# Designing a minibinder for response regulator rcp1

The target is response regulator rcp1 from Pirellulaceae.

Target sequence: MMDETKSLRILLIEDAEFEAEVFQRALRSCDFAHSMVRVANGEDALSLLRRERGYEDAEMPHVVLLDLHLPKMSGRDVLQAIRSDASLAHLFVIVCSASEEPNDVKQCYQASANAYITKPLGIVALREMMNKLGDFLLTVATLPPR

Starting binder sequence: SEEYIEELANEGLPSIKDLDDKSKEVIEFAYFTIKQEGKGLSDEEIKDLIKELNEILEKQGLKYRLYFKNGKIYLKDLKSKKEVEIKIN

Here is the predicted structure of the unmutated complex.
Amino acid sequence: MMDETKSLRILLIEDAEFEAEVFQRALRSCDFAHSMVRVANGEDALSLLRRERGYEDAEMPHVVLLDLHLPKMSGRDVLQAIRSDASLAHLFVIVCSASEEPNDVKQCYQASANAYITKPLGIVALREMMNKLGDFLLTVATLPPR
Amino acid sequence: SEEYIEELANEGLPSIKDLDDKSKEVIEFAYFTIKQEGKGLSDEEIKDLIKELNEILEKQGLKYRLYFKNGKIYLKDLKSKKEVEIKIN
């Protein structure tokens, strides 16, 4: 913060094209610098995080936005894989799900999700949430080194 | 859920039930956003929100658009020219 403006690196793991578009639109109006990479499935997400299979030059994200409903490898499987990998276990993972069931929320936190967001969010609410996240992570928190 | 689709169809947009599931989800998102986030917005903020939602509808290939007229929000079927007011809760 003191020396230069930091940019929040975001990995969005979301298979639905229109939902990814909503995130992109919300972020364009946010008050903080950012970059976002979207992958549409868990396999590509893990390849990116591990810098494999065409992702060798990928930057490690500060925050992962993880949809639970993904093709093939579920979002819960992705979360488990992240937490079981010592090089990734530190990542800040926000789970996004349509479920409001208390047990579903509890299970995600028990699996060491850092936060749980219930879908759907409108564009304004999503923008406000991303601004709050960016403010906390870029001005209050100390981000992990690259 | 299809609750919003049924409401819109019954109120004057019956062809909306013929959309595929992905298109229905986009419509439901637009309806939800207006219902939840339209309350408390100024007229200018509503127009900005509608512009954003209409760009999403267009990109997804849907022939439905939102309009702000006389302090009210309408969803219009561009093919039939029928429209329904979306009442803000």

Every structure and binding outcome here comes from prediction, and none has been measured.

## Design 1

Problem: Is glutamine in place of the binder's Ile56 bad news for predicted binding?

Solution: Yes, very bad news. Ile56, in helix 4, rests against the target's Arg25, while the glutamine design cannot be placed reliably on the target. This position probably needs a nonpolar side chain. The starting binder remains the best design so far.

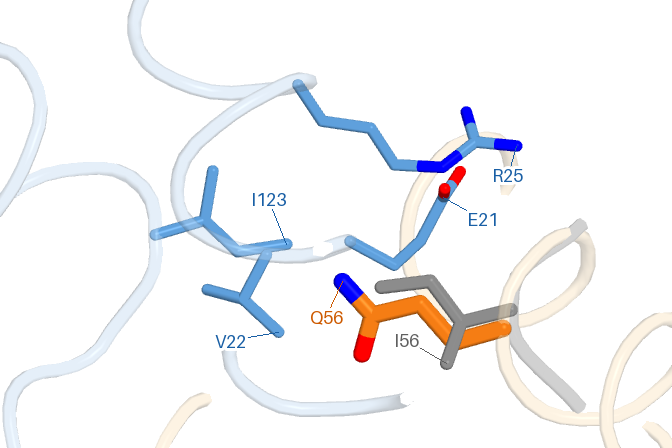
Glutamine (orange) in place of Ile56 (gray), overlaid on the earlier pose, with target Glu21, Val22, Arg25 and Ile123 in blue. Each close-up shows one of several predicted models, with close polar atoms joined by dashes; the text goes by what most predictions agree on, which may be fewer bonds.

## Design 2

Problem: How would you characterise the impact of leucine in place of Phe29 on the modelled bound state?

Solution: It is destabilised. Phe29, in helix 3, touches the target's Phe18, Val22 and Ile123, whereas leucine reaches only Phe18, and neighbouring contacts shift. Leucine seems too small to span this hydrophobic patch. Phe29 stays.

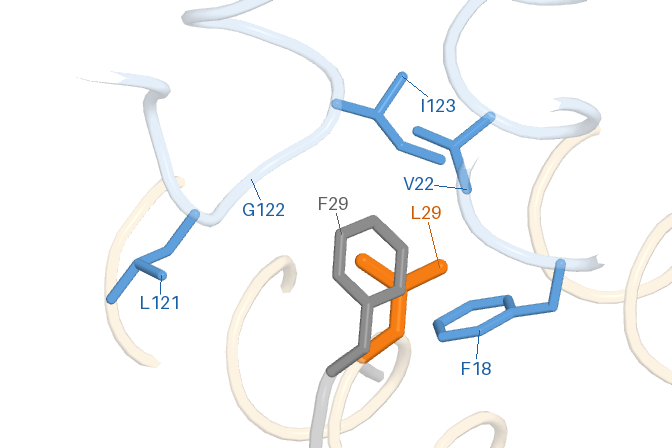
Leucine in place of Phe29, with target Phe18, Val22 and Ile123.

## Design 3

Problem: Would you expect phenylalanine in place of Gln60 to loosen the binder's hold on the target?

Solution: No, the predicted hold tightens. Gln60, in helix 4, meets only the target's Phe18, while phenylalanine also lies against Glu17 and Glu21. Its ring plausibly buries more surface, including the carbon stems of those glutamates. This becomes the best design so far.

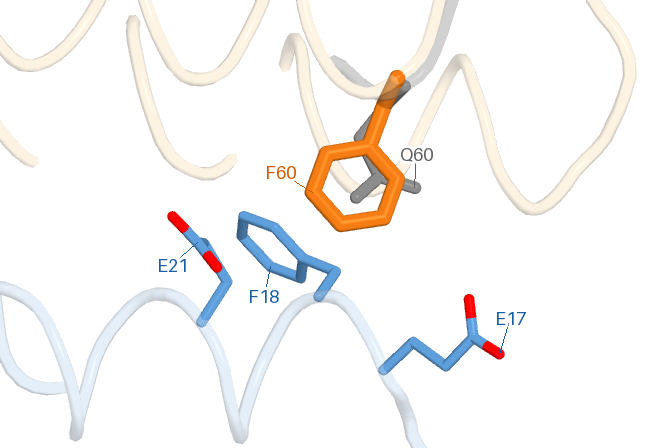
Phenylalanine in place of Gln60, with target Glu17, Phe18 and Glu21.

## Design 4

Problem: Do leucine in place of Glu37 and lysine in place of Glu55 reduce predicted affinity?

Solution: Yes, it seems to fall sharply, and no dependable pose emerges. Glu37, in helix 3, hydrogen-bonds to the target backbone at Ile123, Val124 and Ala125, and Glu55, in helix 4, forms a salt bridge with target Arg25. Neither replacement can reproduce those interactions, though this design alone cannot divide the blame. Both are discarded.

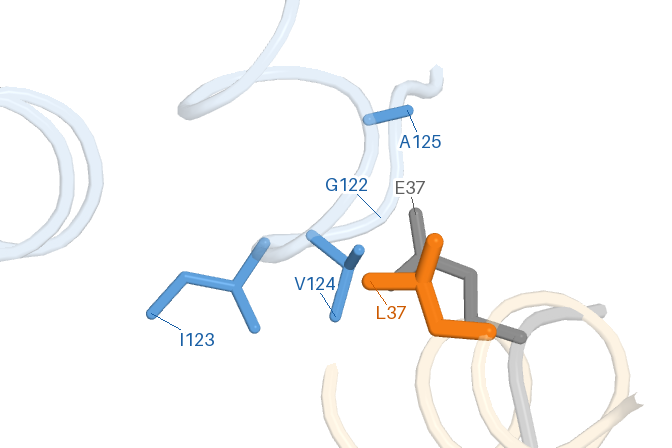
Leucine in place of Glu37, overlaid on the earlier pose, with target Gly122 through Ala125.

## Design 5

Problem: With glutamate in place of Lys22 and methionine in place of Phe60, is the binder predicted to outperform the best design so far?

Solution: No, they perform alike. Lys22, in helix 3, has no steady partner, and glutamate only grazes the target's Phe18. Methionine keeps contact with target Glu17 and Phe18 but loses Glu21, suggesting that another sizeable nonpolar residue can serve here. Neither substitution is kept.

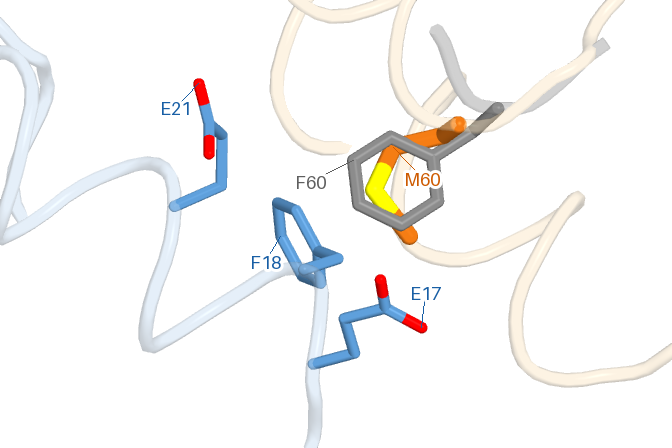
Methionine in place of Phe60, with target Glu17, Phe18 and Glu21.

## Design 6

Problem: Are alanine in place of Phe29 and tryptophan in place of Phe60 bad news for predicted binding?

Solution: Yes, very bad news. Alanine retains the target's Phe18 but loses Val22, Gly122 and Ile123, and tryptophan loses target Glu21. The binder's Glu25, Phe32 and Glu52 also shed contacts. An underfilled patch at position 29 would fit design 2, although tryptophan may contribute. Both phenylalanines stay.

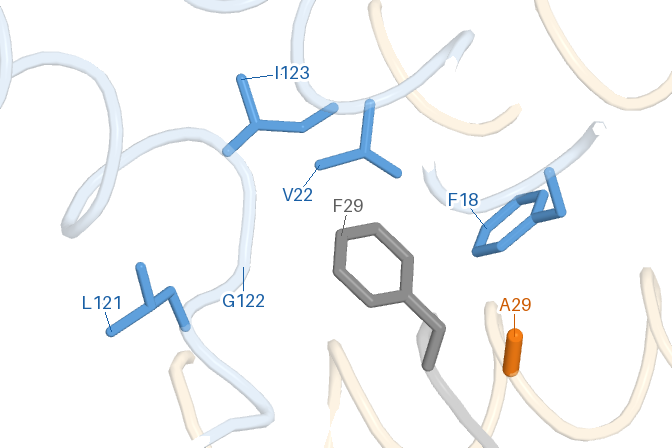
Alanine in place of Phe29, with target Phe18, Val22, Gly122 and Ile123.

## Design 7

Problem: How do glutamate in place of Lys22 and serine in place of Thr33 affect the modelled bound state?

Solution: It is essentially unaltered. Glutamate again just brushes the target's Phe18. Thr33, in helix 3, sits against target Gly122, while serine instead hydrogen-bonds to the backbone of Ile123, so either small side chain appears to fit. Neither substitution is carried forward.

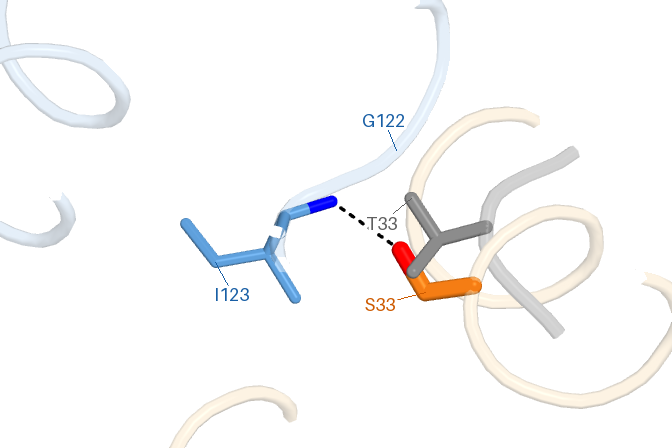
Serine in place of Thr33, with target Gly122 and Ile123.

## Design 8

Problem: Would you expect leucine in place of Ile56 and alanine in place of Lys59 to loosen the binder's hold?

Solution: Yes, the predicted hold loosens. Ile56 touches the target's Phe18 and Arg25, whereas leucine touches Phe18 and Glu21. Alanine, also in helix 4, gives up the salt bridge to target Glu21 and only skims Arg25. Elsewhere, the binder's Lys22 pairs with target Glu17, and its Phe32 leaves target Pro120. Altered packing or the missing bridge could explain the decline, and both substitutions are dropped.

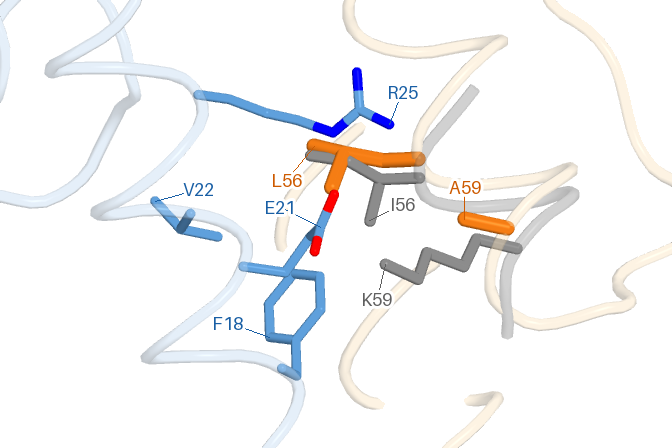
Leucine in place of Ile56 and alanine in place of Lys59, with target Phe18, Glu21, Val22 and Arg25.

## Design 9

Problem: Does lysine in place of Glu55 reduce predicted affinity?

Solution: No, it seems steady. The salt bridge to the target's Arg25 gives way to packing between like charges, and the binder's Glu52 loses its bridge to target Arg127. Both bridges appear dispensable, which points to losing Glu37 as the main trouble in design 4. Glu55 stays.

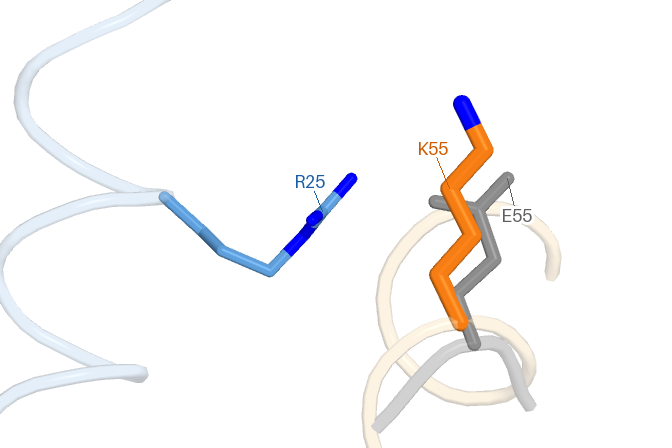
Lysine in place of Glu55, with target Arg25.

## Design 10

Problem: With glutamine in place of Glu25 and valine in place of Thr33, is the binder predicted to outperform the best design so far?

Solution: No, they perform alike. Glutamine, in helix 3, removes a negative charge near the target's Glu19 but has only faint contact with Phe18. Valine grazes target Gly122 and Ile123, and the bridge to target Arg127 disappears. Small gains and losses may cancel. Neither substitution is kept.

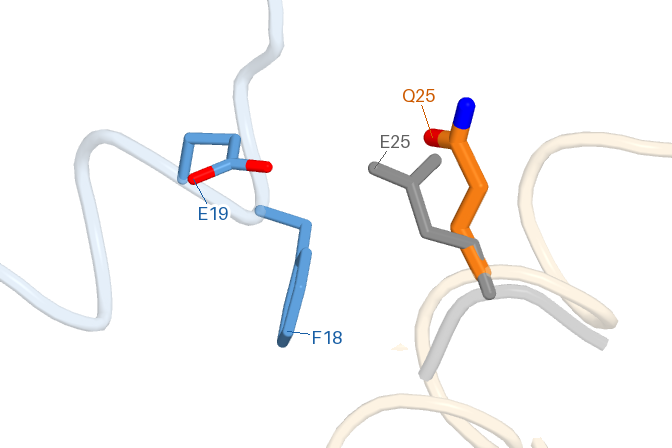
Glutamine in place of Glu25, with target Phe18 and Glu19.

## Design 11

Problem: Is aspartate in place of Phe32 bad news for predicted binding?

Solution: Yes, it is bad news. Phe32, in helix 3, covers the target's Pro120, Leu121 and Gly122. Aspartate hardly reaches Leu121, and the bridge to target Arg127 is lost. A short, charged side chain probably suits this nonpolar stretch poorly. Phe32 stays.

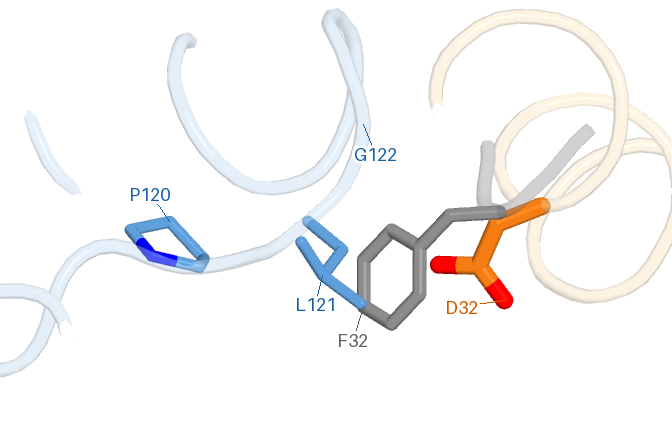
Aspartate in place of Phe32, with target Pro120, Leu121 and Gly122.

## Design 12

Problem: How would you characterise the impact of asparagine in place of Glu37 and threonine in place of Phe60 on the modelled bound state?

Solution: It is strongly destabilised. Asparagine keeps hydrogen bonds to the target backbone at Val124 and Ala125 but loses the one at Ile123. Threonine abandons target Glu17 and Glu21 and scarcely meets Phe18. Either loss may matter, and both substitutions are discarded.

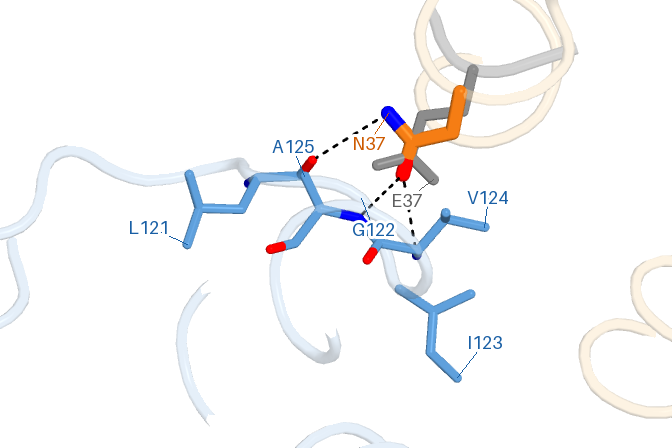
Asparagine in place of Glu37, with target Leu121 through Ala125.

## Design 13

Problem: Would you expect arginine in place of Thr33 to loosen the binder's hold?

Solution: Yes, the predicted hold loosens greatly. Threonine lies against the target's Gly122, while the arginine design finds no trustworthy placement. Since designs with serine or valine here hold steady, there is probably too little room for a long, charged side chain. Thr33 stays.

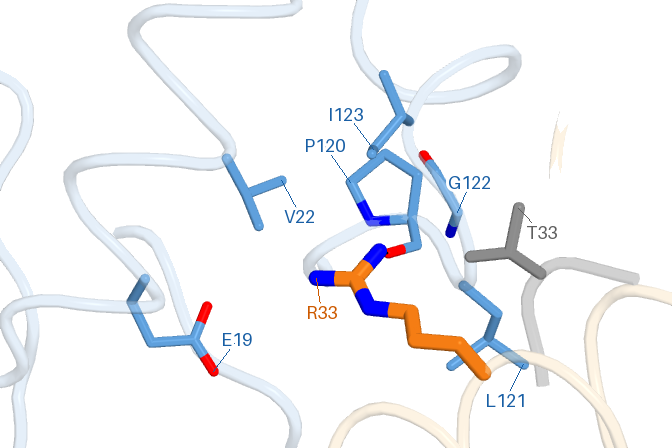
Arginine in place of Thr33, overlaid on the earlier pose, with target Glu19, Val22 and Pro120 through Ile123.

## Design 14

Problem: Do leucine in place of Glu25 and aspartate in place of Glu37 reduce predicted affinity?

Solution: Yes, it seems to decrease. Leucine only brushes the target's Phe18, and aspartate loses the backbone hydrogen bond to target Ala125. The binder's Glu52 gains target Ile123, while its Phe32 loses target Pro120. Aspartate keeps the charge but may be too short, though its effect is not isolated. Both substitutions are dropped.

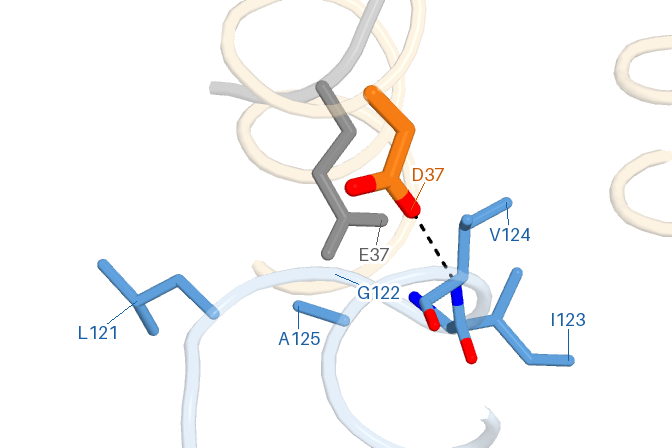
Aspartate in place of Glu37, with target Leu121 through Ala125.

## Design 15

Problem: With lysine in place of Glu25 and phenylalanine in place of Leu41, is the binder predicted to outperform the best design so far?

Solution: Yes, it outperforms. Lysine only grazes the target's Phe18 but removes the like charge beside Glu19. Leu41, in a loop, has no steady contact, whereas phenylalanine rests on target Val124. The binder's Phe29 gains target Leu121 and its Thr33 hydrogen-bonds to the backbone of target Ile123, although contact with Pro120 is lost. Less repulsion, added packing or both may help. With both substitutions, this becomes the best design so far.

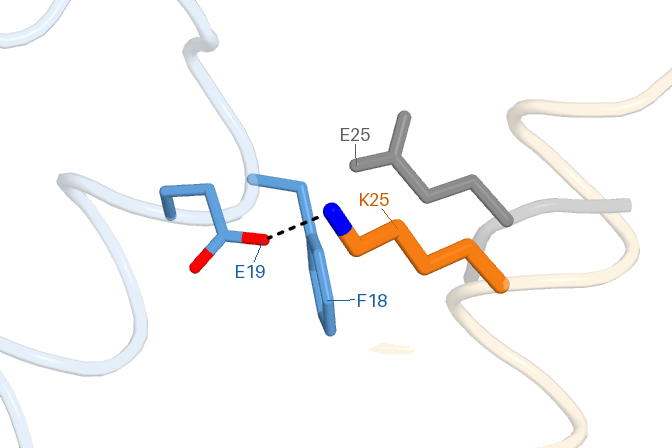
Lysine in place of Glu25, with target Phe18 and Glu19.

## Design 16

Problem: Is glutamate in place of the binder's Asp21 bad news for predicted binding?

Solution: No, neither good nor bad. At this helix 3 position neither residue steadily touches the target, and the charge is unchanged, which probably explains the tie. Asp21 stays.

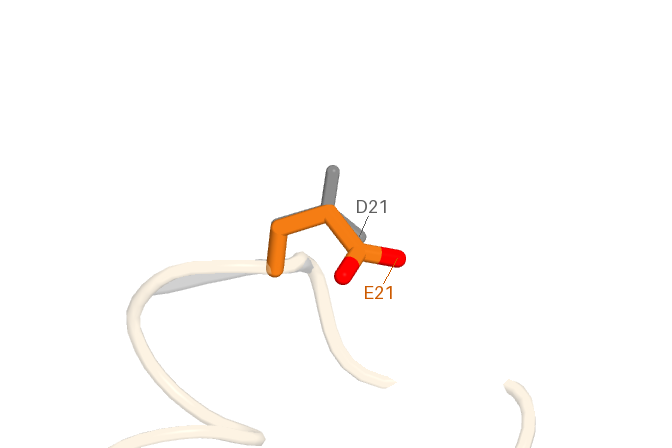
Glutamate in place of Asp21, with no target residue near enough to draw.

## Design 17

Problem: How do glutamate in place of Gln36 and alanine in place of Gly38 affect the modelled bound state?

Solution: It is stabilised. These positions flank the binder's Glu37, one in helix 3 and one in the following loop. Neither steadily touches the target before or after, so the contacts do not explain the gain. Both substitutions are kept.

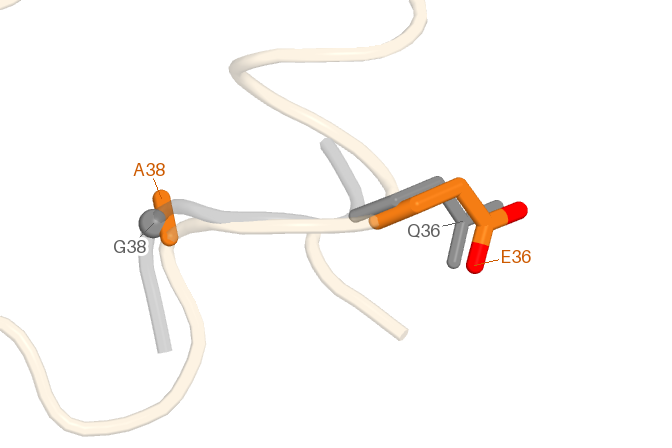
Glutamate in place of Gln36 and alanine in place of Gly38, with no target residue near enough to draw.

## The final design

Design 17 is the best overall, with a confidently modelled interface and far better predicted binding than the start. Its new residues are Lys25, Glu36, Ala38, Phe41 and Phe60.

Final binder sequence: SEEYIEELANEGLPSIKDLDDKSKKVIEFAYFTIKEEAKGFSDEEIKDLIKELNEILEKFGLKYRLYFKNGKIYLKDLKSKKEVEIKIN

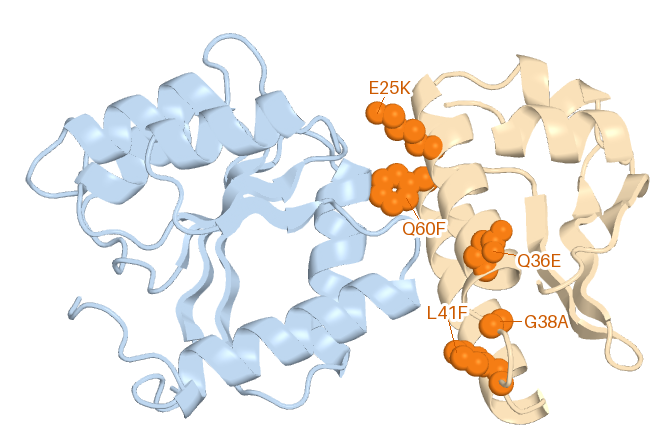
The final complex, with the target pale blue, the binder pale orange and side chains that differ from the start as orange spheres.

## What this target wants from a binder

The predictions favor large nonpolar side chains over the target's Phe18, Val22 and Leu121 through Ile123. The binder supplies Phe29 and Phe32 from helix 3, and Ile56 and Phe60 from helix 4, with methionine apparently tolerated at 60.

They also favor glutamate at binder position 37, which reaches the target backbone at Ile123 through Ala125 and probably caps the start of that helix, and a small residue at binder position 33. The salt bridge from Lys59 to target Glu21 may be worth keeping, while that from Glu55 to target Arg25 appears optional. The binder's Lys25 with Phe41, and Glu36 with Ala38, are favored as pairs whose individual contributions are unknown.

The predictions argue against shrinking binder position 29, putting aspartate at 32, arginine at 33 or glutamine at 56, and, on the evidence of paired substitutions, shortening or neutralising Glu37.